Mutations in an antibody Fv modelled against a LysR-type helix-turn-helix protein

The target was an HTH LysR-type domain-containing protein from Actinomycetes, possibly a single domain of it. The binding site was largely helical and combined residues near both ends of the chain.

Target sequence: MDVTLLSAFVRVSEIGSISEAAPVLGYSQPGLSQRIQSLERRLGCRLFERGPQGVQLTDTGAAVLPYARILLTVADELAATARRPVG

Starting Fv: VH: QVQLVESGPEMRKPGESLKISCKTSGYTSLPYVMAWVRQLPGKGLQWMGIIVPKLGIIRYHPSVQGHVTMSTDSSLTTAYLQWSSLKASDTGIYYCAREDDPLRGRFALGSWGQGTLVTVSS VL: DIQLTQSPDSLAVSLGERATINCKSSQSLFHSYLGHNLLAWYQHKSGQPPKLLFFWASNRASGVSDRFSGSGSGTDFTLTIDNLQAEDVALYYCQHANLFQMNFGQGTKLEIK

The predicted pose of the binder on its target:
């Protein structure tokens, strides 16, 4: 699972709109939409649904989101650990 | 709204054991981040440990590693901080704190207990 | 390990004027995957638990007066209190709000001049 897919999920959930999130993240709108769909296929669930102002989390999306944030923090710590000398 | 209720003030002598608690009233099945933060006399705030109870993650500050033990109950609603052998230098105020909402994932500590005064003196 | 240094250690400011507190980290606090600077500000009044003022450097916590503002990014951050009131007398702390460490700055004491 690519950490950039998790990052896209987290950021789209915060912004609430794929069209608004895409330029912030450096993707085209179709490219960002395809990344979200790829994550949904890998997890076997839908993470977003249409809401009054764009997209909003499904119940499953809400349950997954805190895990995604923790995984992103661990991924950064993994990279930081790899750069530190082992004694 | 999340409320954290800490156990009451404690007085002990050096070498004695102590276990203090922090009970949350705002239960959630989501993985939330909690911390123990202390203030020793004349000092600022210092984190002692970081806990994600649902995931069994516990991280100690190096200054207390091996000196304290952190745990939670089986329902994951009560966190504990325990000393097997207190020192006079452990005198201070001990706060439990947690993030308000794991859905927002800020890791910032929006909810705080009132603090537990621990006094260790001969 | 990421260290946070606040300046000044203490300051006295007249009622109605502006107080400025700086926080500098030894490494960038920007988290590229989360897209935020993981810095929080707290107010700690005597006899009370700490109160969260800002998260992600500049995002105001609920119930915090608009006289307060947080700014900065990377390694340099600022808390500003405009139109200082007597109730703002407190210790102020910046904090790296991260799952792996939550170091606080040494604190800044704010008093009325």
């Amino acid at each position: 699972m690519d950490v950039t897919l998790l990052s896209a999920f987290v950021r789209v959930s915060e912004i609430g709109s794929i069209s608004e999130a895409a330029p912030v993240l450096g993707y085209s709108q179709p490219g960002l939409s395809q990344r979200i769909q790829s994550l949904e296929r890998r997890l076997g669930c839908r993470l977003f649904e249409r809401g009054p102002q764009g997209v909003q989390l499904t119940d499953t999306g809400a349950a997954v989101l805190p895990y995604a944030r923790i995984l992103l923090t661990v991924a950064d710590e993994l990279a930081a650990t790899a750069r530190r000398p082992v004694g | 709204q999340v409320q954290l209720v800490e156990s009451g003030p404690e007085m002990r002598k050096p070498g004695e054991s102590l276990k203090i608690s922090c009970k949350t009233s705002g239960y959630t099945s989501l993985p939330y981040v909690m911390a123990w933060v202390r203030q020793l006399p004349g000092k600022g705030l210092q984190w002692m440990g970081i806990i994600v109870p649902k995931l069994g993650i516990i991280r100690y500050h190096p200054s207390v590693q091996g000196h304290v033990t952190m745990s939670t109950d089986s329902s994951l609603t009560t966190a504990y901080l325990q000393w097997s052998s207190l020192k006079a230098s452990d005198t201070g105020i001990y706060y439990c704190a947690r993030e308000d909402d794991p859905l927002r994932g800020r890791f910032a500590l929006g909810s705080w207990g009132q603090g537990t005064l621990v006094t260790v003196s001969s | 390990d990421i260290q946070l240094t606040q300046s000044p250690d203490s300051l006295a400011v007249s009622l109605g004027e502006r107080a400025t507190i700086n926080c500098k980290s030894s490494q960038s606090l920007f988290h590229s995957y989360l897209g935020h600077n993981l810095l929080a500000w707290y107010q700690h009044k005597s006899g009370q638990p700490p109160k969260l003022l800002f998260f992600w450097a500049s995002n105001r916590a609920s119930g915090v007066s608009d006289r307060f503002s947080g700014s900065g990014s990377g390694t340099d951050f600022t808390l500003t209190i405009d139109n200082l009131q007597a109730e703002d007398v407190a210790l102020y702390y910046c904090q790296h709000a991260n799952l792996f460490q939550m170091n606080f700055g040494q604190g800044t004491k704010l008093e009325i001049k």

All structures and outcomes came from computer prediction of the interface, and none was measured experimentally. Each mutant was made from, and compared with, the best design so far, called the template. Antibody residues are marked VH or VL and numbered sequentially along each chain; unmarked residues belong to the target.

The first mutant combined VL Asn98Leu and Phe100Tyr in CDR-L3. VL Asn98 had grazed Thr73, while VL Phe100 lay against Thr73, Val74 and Glu77. It was a poorer predicted binder. The leucine only brushed Asp76, and the tyrosine lost Glu77, which formed a salt bridge with VH Arg59 instead. That new pairing apparently did not compensate.

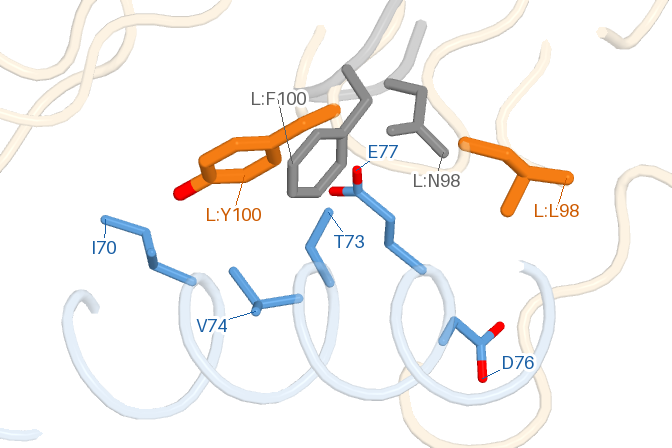
VL Asn98Leu and Phe100Tyr near Thr73, Val74, Asp76 and Glu77, with old side chains gray, new ones orange and target residues blue. Here and below, any dashes link polar atoms that lie close in one sampled model; the text follows the consensus of the predictions, so the two can differ.

VH Pro102Ala replaced a CDR-H3 residue that rested on Pro66, and gave a poorer predicted binder. Alanine made no lasting contact, neighboring VH contacts were lost, and VH Arg106 approached the like-charged Arg69. The rigid proline may have held the loop in shape.

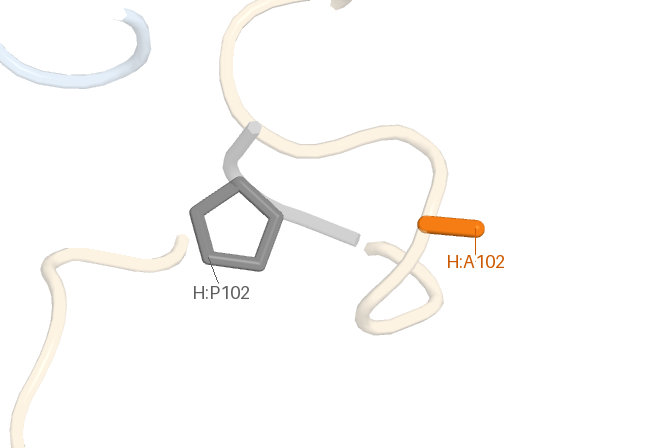
VH Pro102Ala, with the old binder overlaid on the new pose and no target residue near enough to draw.

VL Ser32Asn and Tyr33Val altered CDR-L1. The serine had only skimmed Ser7, but the tyrosine packed against Val3, Ser7, Leu72 and Ala75 and made a backbone hydrogen bond with Ser7. The mutant was a far poorer predicted binder and could not be placed reliably. Losing a ring that bridged both segments of the site was a plausible cause, though neither mutation was tested alone.

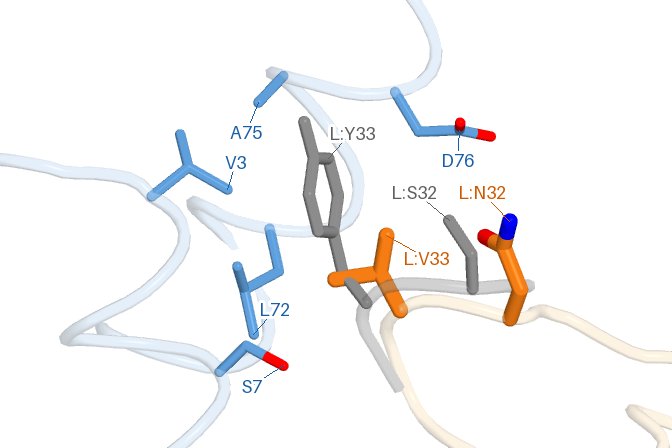
VL Ser32Asn and Tyr33Val with Val3, Ser7, Leu72 and Ala75.

VH Val33Leu in CDR-H1 and Arg106Ala in CDR-H3 changed residues with no consistent target contact. The result was a poorer predicted binder. Neither replacement engaged the target, so the contacts offered no explanation.

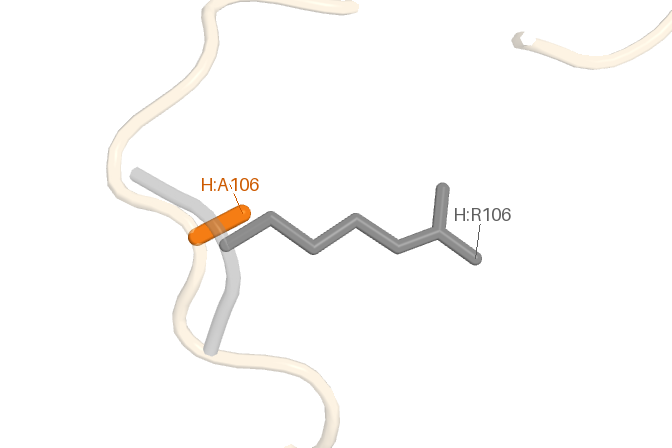
VH Arg106Ala, with no target residue near enough to draw.

VH Leu30Val in CDR-H1 was paired with Leu55Glu in CDR-H2. The first leucine had covered Ala63 and Pro66, the second Tyr67 and Ile70. This was a much poorer predicted binder, with no dependable pose. Shortening one side chain and charging the other probably suited this nonpolar patch badly.

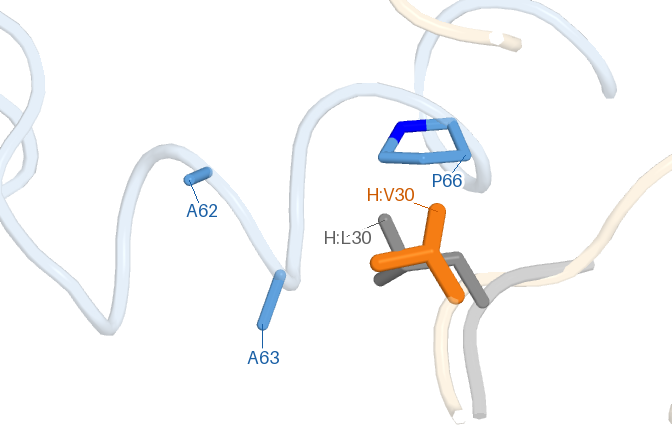
VH Leu30Val beside Ala62, Ala63 and Pro66.

VH Pro31Arg and Leu103Ala addressed the same patch. VH Pro31 had sat on Pro66, Tyr67 and Ile70, and VH Leu103 on Ala62 and Pro66, with a backbone hydrogen bond to Arg69. A far poorer predicted binder resulted, and its position was uncertain. A bulky charge on hydrophobic surface, the lost leucine packing, or both could have been responsible.

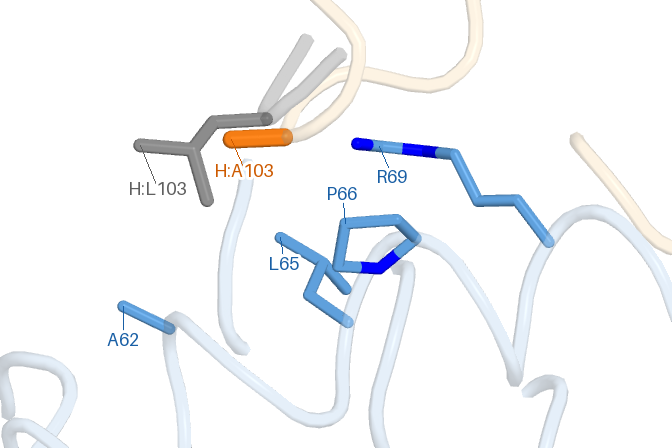
VH Leu103Ala with Ala62, Leu65, Pro66 and Arg69.

VH Arg104Ile changed a CDR-H3 residue whose contact was a backbone hydrogen bond to Arg69. The mutant was a poorer predicted binder. The bond survived and VL Leu99 gained Ile70, leaving the decline unexplained.

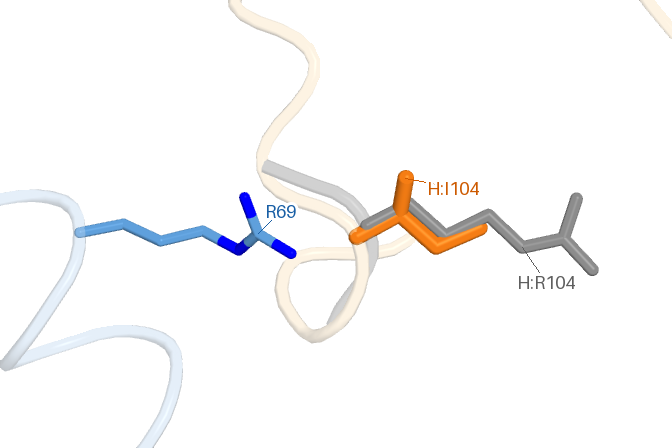
VH Arg104Ile next to Arg69.

VH Leu103Phe and VL Phe100Lys altered the residues lying on Ala62 and Pro66 and on Thr73, Val74 and Glu77, respectively. Together they made a poorer predicted binder. The new phenylalanine kept Ala62 but lost Pro66 and the Arg69 hydrogen bond, perhaps because a rigid ring fitted less well. The lysine touched only Glu77, without forming a salt bridge.

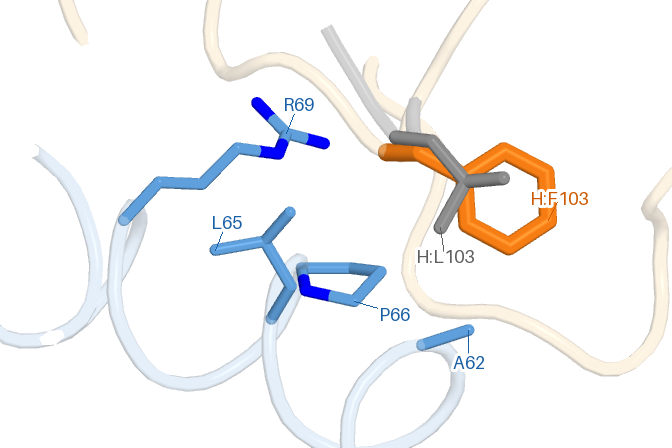
VH Leu103Phe with Ala62, Leu65, Pro66 and Arg69.

VL Tyr33Asp removed the ring spanning Val3, Ser7, Leu72 and Ala75. It too was a poorer predicted binder. Aspartate retained Leu72 and the Ser7 contacts but lost Val3 and Ala75, suggesting that a short, charged side chain could not fill this mostly nonpolar spot.

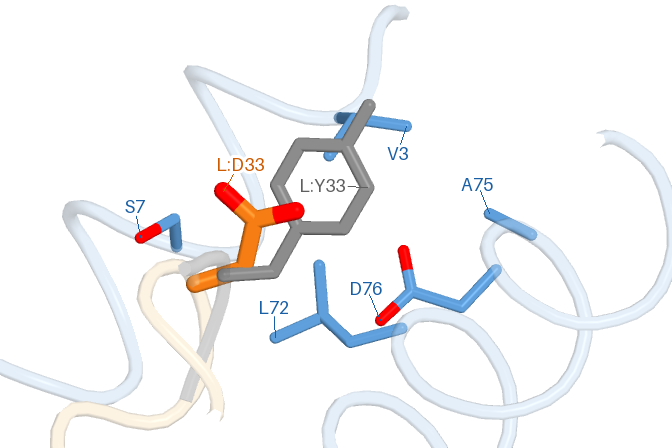
VL Tyr33Asp among Val3, Ser7, Leu72 and Ala75.

VL Phe100Leu exchanged the ring on Thr73, Val74 and Glu77 for a smaller hydrophobic group, yielding a poorer predicted binder. Leucine reached only Glu77, and VH Leu30 lost Pro66. Hydrophobicity alone seemed insufficient here.

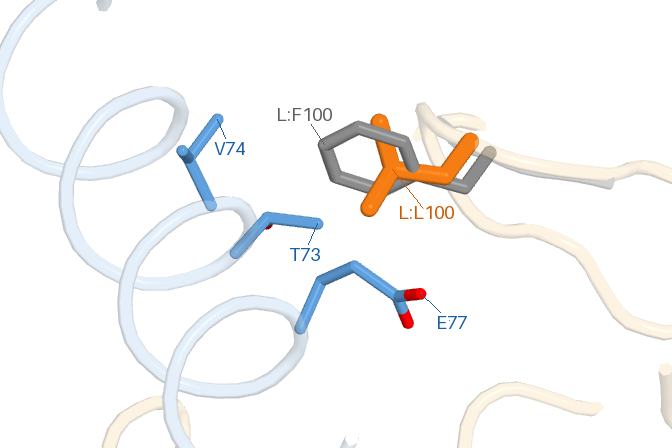
VL Phe100Leu beside Thr73, Val74 and Glu77.

VL Tyr33Trp enlarged the ring between Val3 and Leu72, while VL Leu34Gln replaced a residue packed against Arg69 and Leu72. The pair produced a far poorer predicted binder. Tryptophan kept most of the tyrosine's contacts and added Asp76. Glutamine hydrogen-bonded to Thr73 but left Arg69, which also lost its bond to VH Leu103. Disruption around Arg69 may have outweighed the gains.

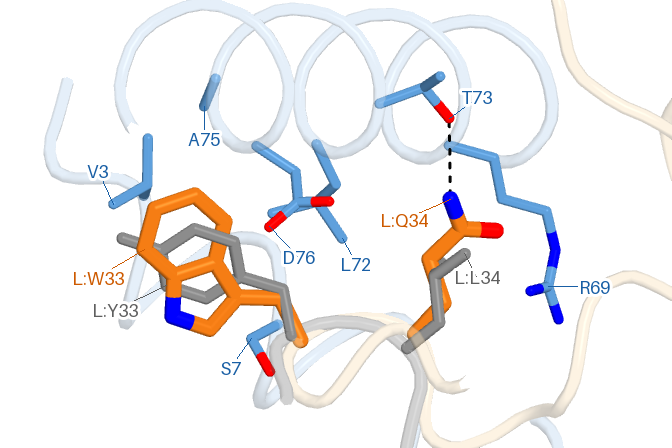
VL Tyr33Trp and Leu34Gln with Val3, Arg69, Leu72, Thr73 and Asp76.

VL His31Thr changed a CDR-L1 residue resting against Asp76. This mutant was a better predicted binder and became the template. Threonine still touched Asp76. Elsewhere, VH Leu103 gained Leu65, and VH Arg106 packed against Arg69 and hydrogen-bonded to the Pro66 backbone, although VH Leu30 lost Pro66 and VL Phe100 lost Thr73 and Val74. The smaller side chain may have let the Fv settle differently.

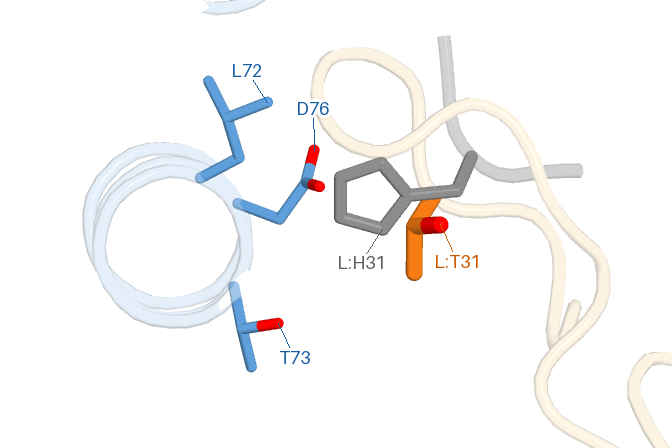
VL His31Thr near Leu72, Thr73 and Asp76.

VH Phe107Tyr in CDR-H3 was combined with VL Gln27Glu in CDR-L1. The phenylalanine had packed against Thr73, and the glutamine had no stable contact. A better predicted binder emerged, and both mutations were carried forward. Tyrosine kept the packing and added a hydrogen bond to Thr73, glutamate formed a salt bridge with Arg84, and VL Leu99 gained Ile70 and Thr73. Either well-matched polar contact could have contributed.

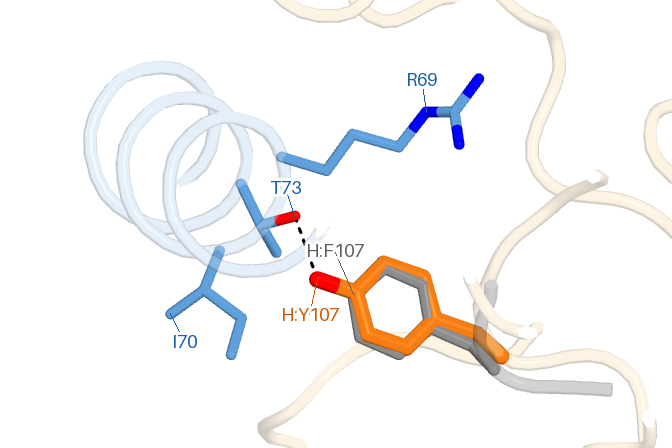
VH Phe107Tyr with Arg69, Ile70 and Thr73.

VH Tyr107Ser removed that ring from Thr73, and VL His36Tyr replaced a CDR-L1 residue that touched and hydrogen-bonded to Glu14. The mutant was a poorer predicted binder. The new tyrosine preserved both Glu14 interactions, whereas serine left Thr73, and VH Pro102 and Arg106 lost their contacts with Arg69. This pointed to CDR-H3, without proving it.

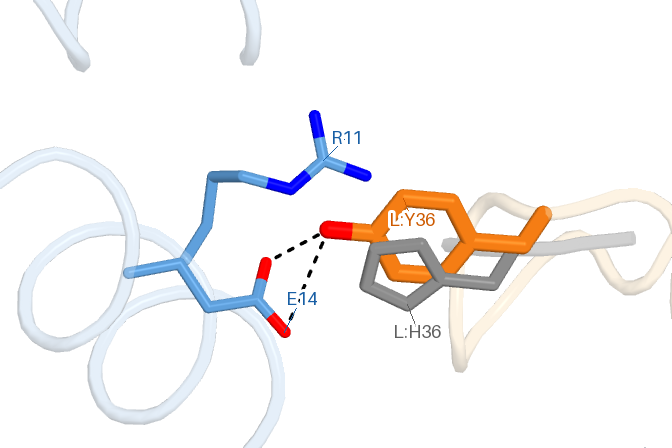
VL His36Tyr near Arg11 and Glu14.

VH Tyr107Ser was then paired with VH Lys54Ile, at a CDR-H2 residue that had only grazed Tyr67. This mutant was about as good a predicted binder as the template, which was retained. Serine again lost Thr73. Isoleucine packed against Pro66, Tyr67 and Ile70, displacing VH Pro31, and VH Tyr32 joined the interface. The new hydrophobic packing may have offset the missing ring.

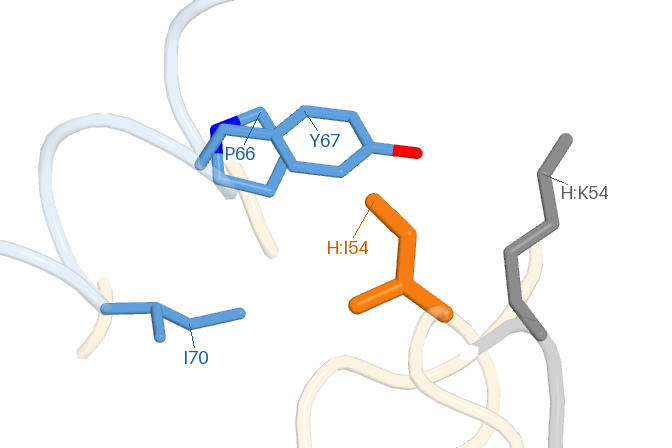
VH Lys54Ile with Pro66, Tyr67 and Ile70.

VH Arg104Ile was revisited together with VL Ser32Lys. In this template the arginine only brushed Arg69, and the serine made a backbone hydrogen bond with Asp76. The combination was a better predicted binder and was kept. Both contacts persisted, while VH Arg106 lost Pro66 and Arg69, so contacts did not explain the gain. A lysine near acidic Asp76 might have helped, but no salt bridge appeared. VH Arg104Ile alone had been unfavorable in the earlier template, so the credit remained uncertain.

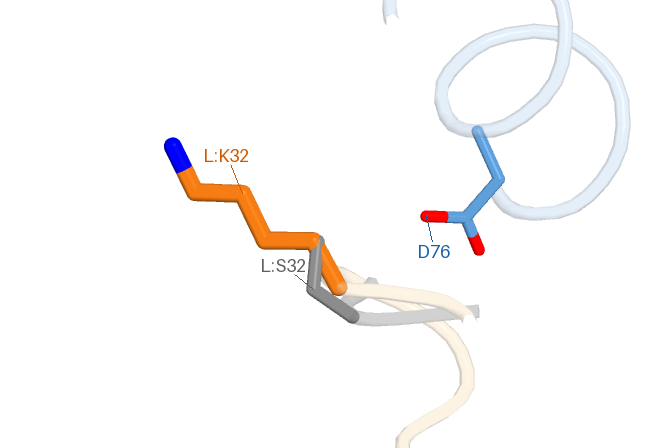
VL Ser32Lys beside Asp76.

That mutant was the best design overall, a far better predicted binder than the starting Fv, with a confidently modelled interface. It carried VH Arg104Ile and Phe107Tyr, and VL Gln27Glu, His31Thr and Ser32Lys.

Final Fv: VH: QVQLVESGPEMRKPGESLKISCKTSGYTSLPYVMAWVRQLPGKGLQWMGIIVPKLGIIRYHPSVQGHVTMSTDSSLTTAYLQWSSLKASDTGIYYCAREDDPLIGRYALGSWGQGTLVTVSS VL: DIQLTQSPDSLAVSLGERATINCKSSESLFTKYLGHNLLAWYQHKSGQPPKLLFFWASNRASGVSDRFSGSGSGTDFTLTIDNLQAEDVALYYCQHANLFQMNFGQGTKLEIK

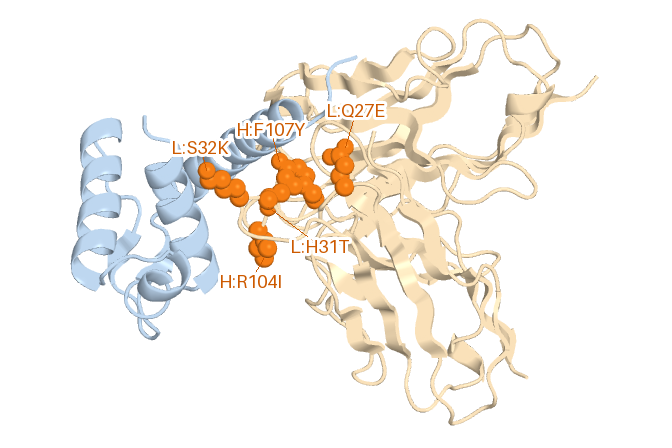
The final complex, with the target pale blue, the Fv pale orange and the mutated side chains as orange spheres.

The predictions favored nonpolar cover of Ala62, Pro66, Tyr67 and Ile70, supplied by VH Leu30, Pro31 and Leu103, with proline at VH 102 and backbone hydrogen bonds from CDR-H3 to Arg69. They favored tyrosine at VL 33, bridging Val3 and Ser7 to Leu72 and Ala75, with leucine at VL 34, threonine at VL 31 and CDR-L1 backbone bonds to Asp76. Phenylalanine at VL 100, beside Glu77, outperformed leucine. The best design also offered hydrogen-bonding rings to Thr73 (VH Tyr107) and Glu14 (VL His36), and an acid to Arg84 (VL Glu27). The predictions argued against shrinking VL Tyr33 or VH Pro102 and, from paired mutations only, against charges on the Pro66 to Ile70 patch, resizing VH Leu103, or a polar residue at VL 34.